The target is bacterial RNA pyrophosphohydrolase: MEKPYRKNVGMVVFNARGEVLVGERTNFRGSWQFPQGGIDDGEEADSAAARELYEEVGVSNAKIVYEYPDWIRYDFPDTLPLNKHLRKFKGQTQKWFLLFWNGSAEDCQLDIHEREFEQVRFIPLRDCLSTVVSFKRDVYGRLVEAFEPIIRSYLDSERR

The starting nanobody, numbered sequentially along its chain, is: EVQLLESGGGEVQPGGSLRLSCAASGFTISSSAMSWYRQAPGKQREWVSTIDLLGRINYAESVKGRFTISRDNAKNTLYLQMSSLRAEDTAVYYCAKGKYPFGGYRLGTADYWGQGTLVTVKP

Folding the sequences together gives this model.
């Protein structure tokens, strides 16, 4: 029997300057990613996104503006070290949300629950492609393409 | 109070056309993502099409090229023009107002629903 995919949510959080929130994983020095986490049984994907964002970076007042239409799937590479929980999965299938939050990286709280990120920053959306591990670059490329014009449109409507 | 009232359903032959309307009140449709969903007997409700507050449009693959979503902001009305209808399109069609301005496609992303209008495509 082929391994299933783990249901997961990802969150692209942008600020008033159009920058996006990324975190450096505690166990993967130099590896930056958007906040993400598993969906609990019976949990709606947008509820999971709000919960995971709070647990990982302490943000509770971001507003969802868009839900990416497809589930985006990626396989774990054979060489990726996986913990026991993840070893039963072939990879992840992810529902992505775009959220507005005009706080700062210093306002984030990284130790409310088990620490996922060593540090966080806001960076230009296109810079995320150069910081993400290679097996996630296709996923992040699709996100950049879909979200960049929405971010621009949202911020233009807010400035008027 | 937000209300969505669908109309325009009916019986058609395969290959036929219908235009569905959804009259909205209690909010301005141009300020929201608006969607059509459908539910065939014995099946789960499924997403059909969305138009967002900027007029960007998306379709489910099963209807792309055959259905056209549009809106008339002056009449506060959403439309679905359906062409080249097939037996598989038989369903109750629902208008929905989304909770996110740029849209979502899961059932949980709609915060208001119409009562539905039945479309029957004869086999």

Every structure here is predicted, and every verdict on binding is computed from those structures rather than measured.

The first trial makes the change Pro101Ala in the binder's CDR3, where the proline rests against target Val65. Predicted affinity is lower, and the starting design remains the parent sequence. The variant has no reliable placement on the target, perhaps because the proline ring helps hold the loop in shape.

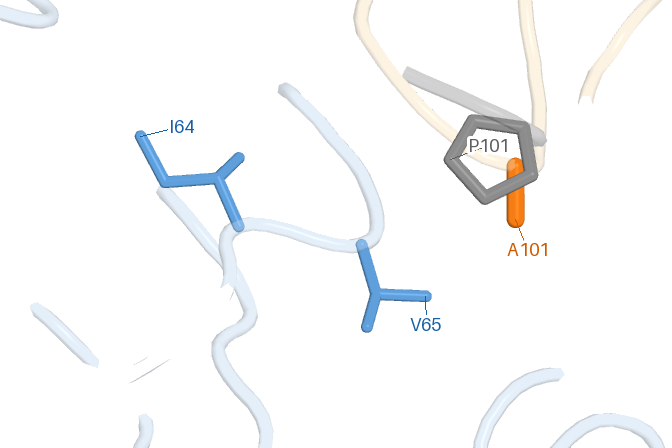
Pro101Ala near target Ile64 and Val65, with the old side chain in gray, the new one in orange and target residues in blue. Each close-up shows one of several predicted models, with close polar atoms joined by dashes; some don't hold up in repeat predictions, and the text doesn't count them.

Arg106Ser replaces a CDR3 arginine that forms salt bridges with target Glu44, Asp46 and Glu67. The change is predicted to stabilize the complex and enters the parent sequence. Serine hydrogen-bonds to Glu67, including through backbone, and binder Tyr105 gains packing and a backbone hydrogen bond with the same glutamate. A small, neutral side chain may let the loop settle closer, outweighing the lost salt bridges.

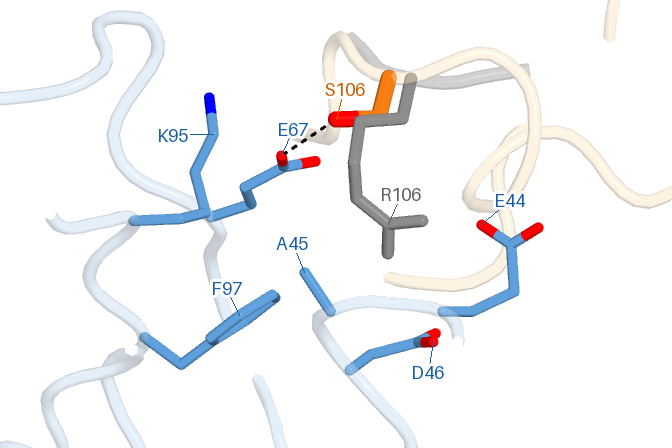
Arg106Ser with target Glu44, Asp46, Glu67 and their neighbours.

Gly103Leu adds a side chain to a CDR3 residue whose backbone hydrogen-bonds to that of target Glu67. It comes out far behind in the prediction, so glycine stays. No dependable bound arrangement emerges. Pairing with the target's strand may require a close approach or a backbone shape that leucine cannot manage.

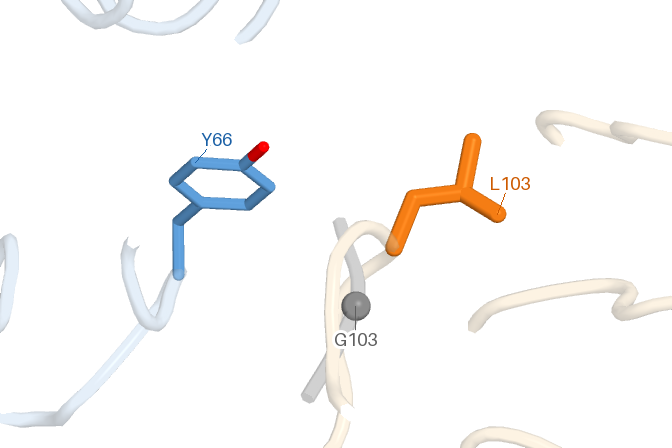
Gly103Leu beside target Tyr66.

In CDR2, Leu54Val shortens a side chain that lies against Ser153 on a target helix. This is expected to help, and valine is carried forward. It only grazes Ser153, while binder Tyr105 gains a hydrogen bond to target Tyr66. The benefit may be indirect, with less bulk in CDR2 allowing CDR3 to seat better.

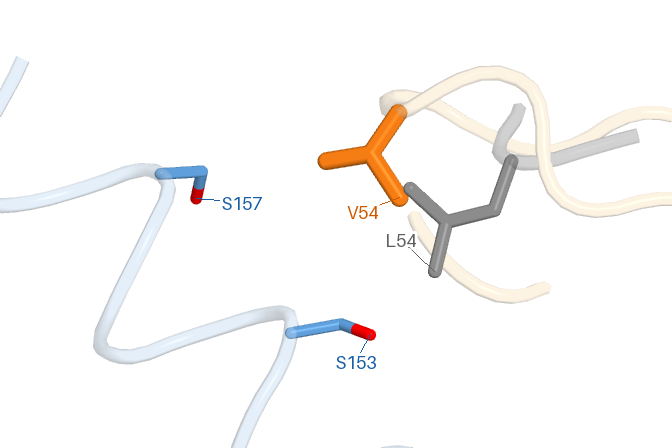
Leu54Val with target Ser153 and Ser157.

Gly103Tyr puts an aromatic residue in place of the CDR3 glycine that pairs with the backbone of target Glu67. The change is predicted to be very damaging and is dropped. As with leucine, the binder cannot be placed with confidence, which suggests that this position needs glycine's small size or flexibility.

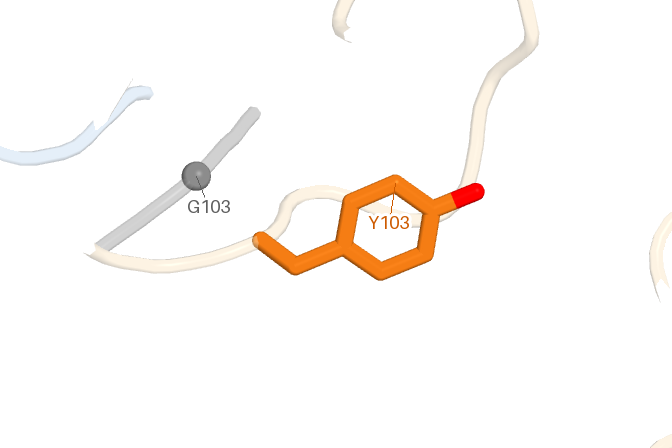
Gly103Tyr, with no target residue close enough to be drawn.

Ser106Tyr exchanges the CDR3 serine that hydrogen-bonds to target Glu67 for another hydroxyl-bearing residue. Predicted affinity is much lower, and the parent sequence keeps serine. The model finds no convincing way to dock this variant. A hydroxyl at the end of a large ring probably cannot stand in for one close to the backbone.

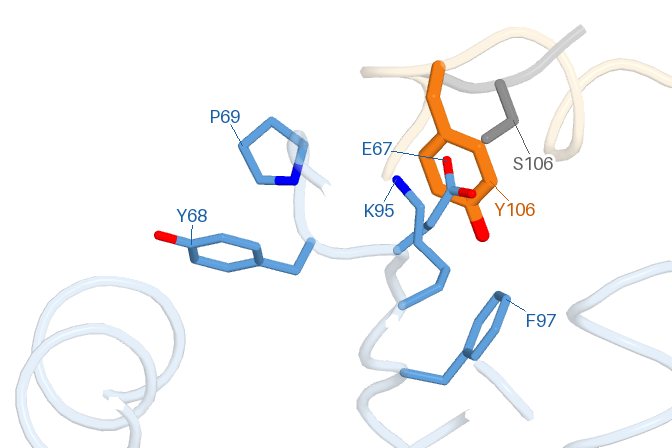
Ser106Tyr, with the variant laid onto the earlier design's pose, near target Glu67, Tyr68, Pro69, Lys95 and Phe97.

The next trial, Tyr100Leu, alters a CDR3 residue that hydrogen-bonds to target Asp46 and lies against Ile64 and Val65. It is expected to hurt and is not kept. Leucine touches target Ile64, Tyr66 and Glu67 but makes no bond to Asp46, and binder Thr109 loses its contact with Glu67. Tyrosine likely fits because it offers both a ring for the nonpolar residues and a hydroxyl for the acid.

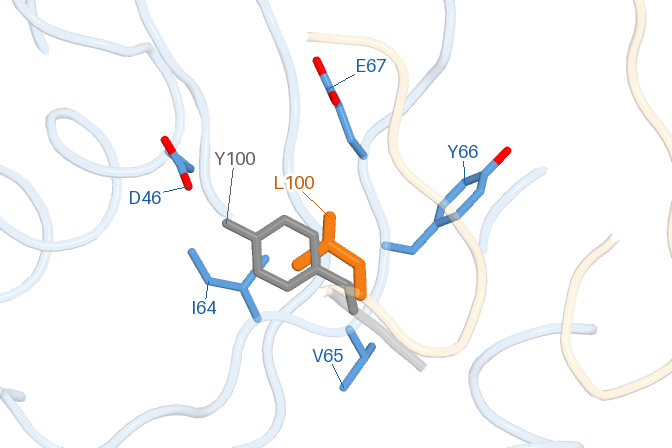
Tyr100Leu with target Asp46 and Ile64 through Glu67.

Gly108Ser changes a CDR3 glycine that makes only glancing contact with target Asp46. The variant comes out ahead in the prediction and becomes the parent sequence. Serine hydrogen-bonds to Asp46 and sits against target Glu44, so its short hydroxyl side chain appears well matched to this acidic patch.

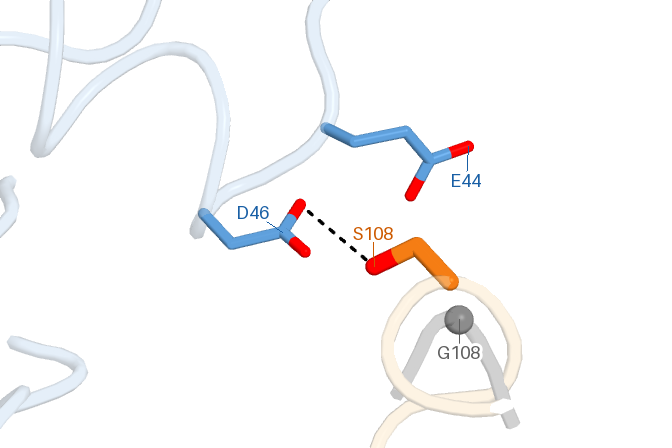
Gly108Ser with target Glu44 and Asp46.

Arg56Phe replaces a CDR2 arginine that brushes Pro149, Ile150 and Ser153 on the target helix. The change is predicted to destabilize the complex greatly, and arginine is retained. Phenylalanine keeps only a faint contact with Ser153. Such light contacts do not explain so large an effect.

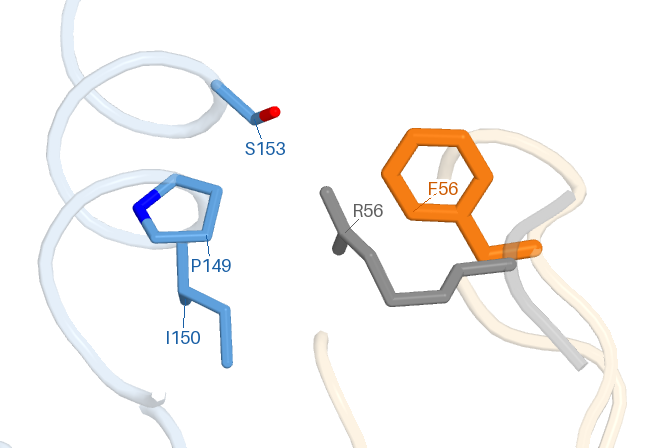
Arg56Phe with target Pro149, Ile150 and Ser153.

Ser108Met lengthens the CDR3 side chain that meets target Glu44 and hydrogen-bonds to Asp46. It falls well behind the parent sequence in the prediction and is set aside. Methionine reaches target Ala45, Asp46, Glu67 and Phe97, but the hydrogen bond is gone. Binder Tyr100 also loses its packing against Asp46, as does Tyr105 against target Tyr66 and Glu67. The larger residue seems to gain contacts at its neighbours' expense.

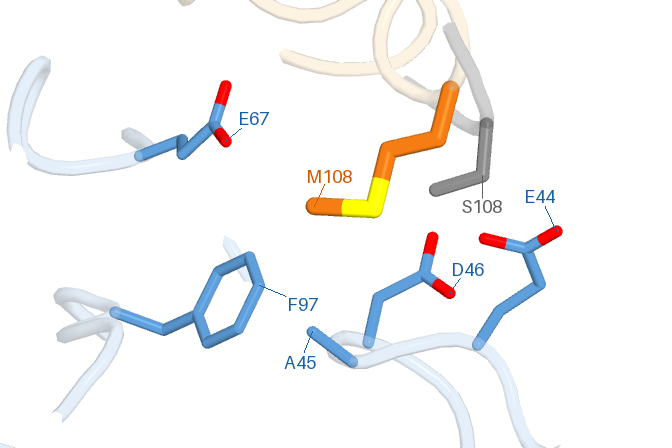
Ser108Met among target Glu44, Ala45, Asp46, Glu67 and Phe97.

Phe102Leu changes the CDR3 residue that pairs its backbone with target Val65 and nestles among Val65, Tyr66, Ile150, Ser153 and Tyr154. Predicted affinity is far lower, so phenylalanine stays. Leucine preserves the backbone bond but no longer packs against Val65 or Ser153, and binder Tyr100 and Tyr105 lose some packing too. The full ring is probably needed to fill the space between the target's strand and helix.

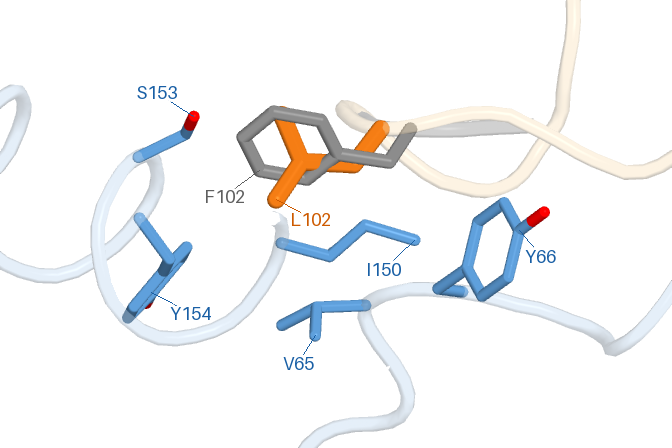
Phe102Leu among target Val65, Tyr66, Ile150, Ser153 and Tyr154.

Pro101Leu puts a larger nonpolar residue where the CDR3 proline contacts target Val65. This is expected to hurt badly, and the parent sequence is unchanged. Leucine leans on target Tyr154 instead. Since alanine also falls behind, proline's shape and backbone restraint likely matter more than nonpolar bulk.

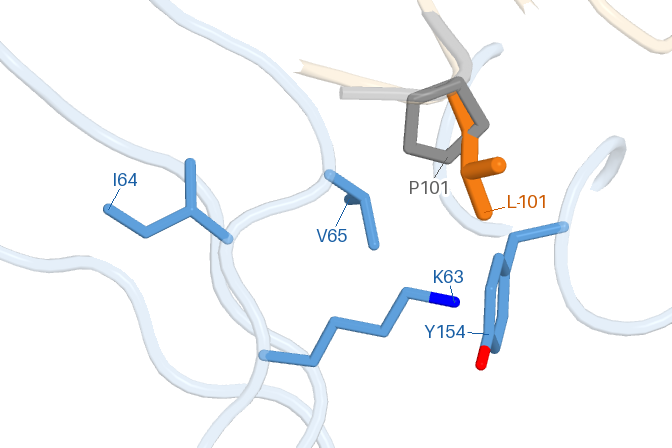
Pro101Leu with target Lys63, Ile64, Val65 and Tyr154.

Ser106Asp introduces a carboxylate where the CDR3 serine hydrogen-bonds to target Glu67. It is predicted to be severely damaging and is discarded. Aspartate merely skims target Pro69. Although binder Tyr100 picks up contact with Glu67, Gly103 loses its backbone bond to that residue and Tyr105 its hydrogen bond to target Tyr66. Repulsion between the acids plausibly shifts the loop along with these bonds.

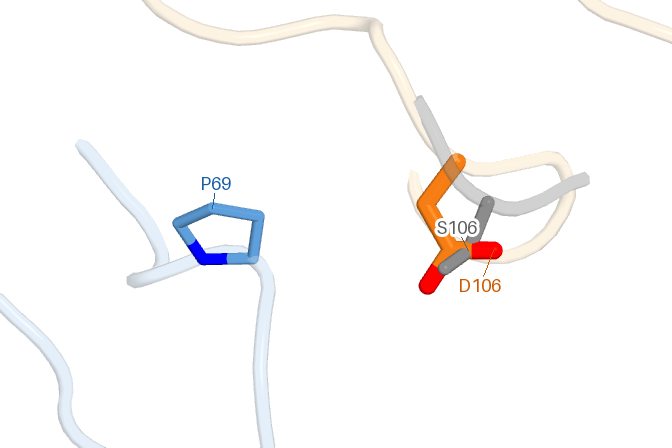
Ser106Asp near target Pro69, with the old binder laid onto the new pose.

Thr109Lys places a positive charge at a CDR3 position that rests on target Glu67. The prediction puts it far behind, and threonine remains. Lysine forms a salt bridge with target Asp46, but binder Tyr100 stops packing there. The hydrogen bonds from binder Gly103 to target Glu67 and from binder Tyr105 to target Tyr66 also disappear. The new charge pair may draw the loop out of alignment.

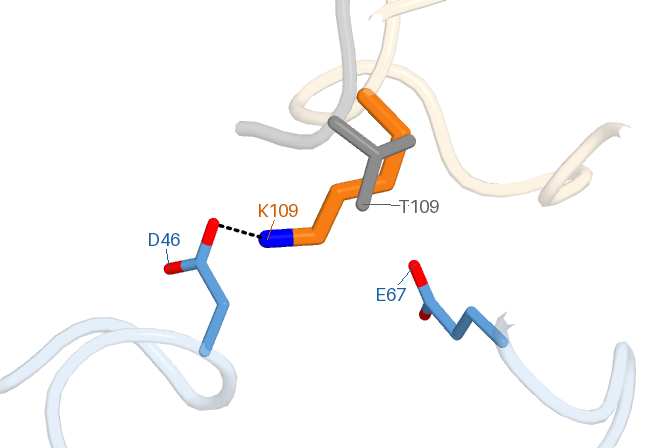
Thr109Lys with target Asp46 and Glu67.

Arg56Ile substitutes a branched side chain for the CDR2 arginine that lightly contacts target Pro149, Ile150 and Ser153. The change is predicted to destabilize the complex strongly and is not adopted. Isoleucine has no consistent target contact, and binder Ser108 loses its hydrogen bond to target Asp46. Taken with phenylalanine, this suggests a role for arginine's charge or reach, though the contacts leave the mechanism unclear.

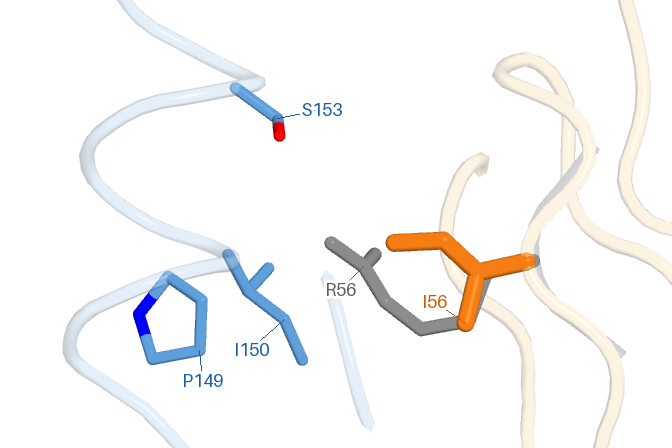
Arg56Ile with target Pro149, Ile150 and Ser153.

The best design combines Leu54Val, Arg106Ser and Gly108Ser, has a confidently modelled interface, and comes out far ahead of the start in the prediction. Its sequence is: EVQLLESGGGEVQPGGSLRLSCAASGFTISSSAMSWYRQAPGKQREWVSTIDLVGRINYAESVKGRFTISRDNAKNTLYLQMSSLRAEDTAVYYCAKGKYPFGGYSLSTADYWGQGTLVTVKP

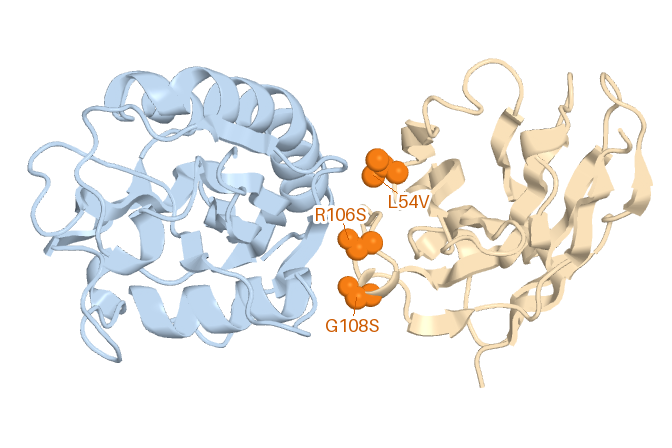
The whole final complex, with the target in pale blue, the binder in pale orange and the side chains that differ from the start as orange spheres.

Against this target, the predictions favor a CDR3 that lies closely along the strand from Ile64 to Glu67. Binder Phe102 and Gly103 pair with its backbone, the former supplying an aromatic ring between strand and helix and the latter apparently needing to stay small. Pro101 is preferred against target Val65. On either side, binder Tyr100 and Tyr105 combine packing with hydrogen bonds to target Asp46 and Tyr66, respectively.

Around target Glu44, Asp46 and Glu67, the predictions favor short, neutral hydroxyl side chains: serine at binder positions 106 and 108 and threonine at 109. Binder Lys99 keeps a salt bridge with Asp46, although neither it nor Tyr105 is varied in these trials. In CDR2, valine is preferred to leucine at 54, and arginine to the nonpolar residues tried at 56.

The predictions argue against bulk at binder positions 103, 106 and 108, an acid at 106, and leucine in place of the rings at 100 to 102. They also caution against adding positive charge simply because the surface is acidic: Arg106 and Lys109 both form salt bridges, yet each comes out behind a smaller, neutral residue.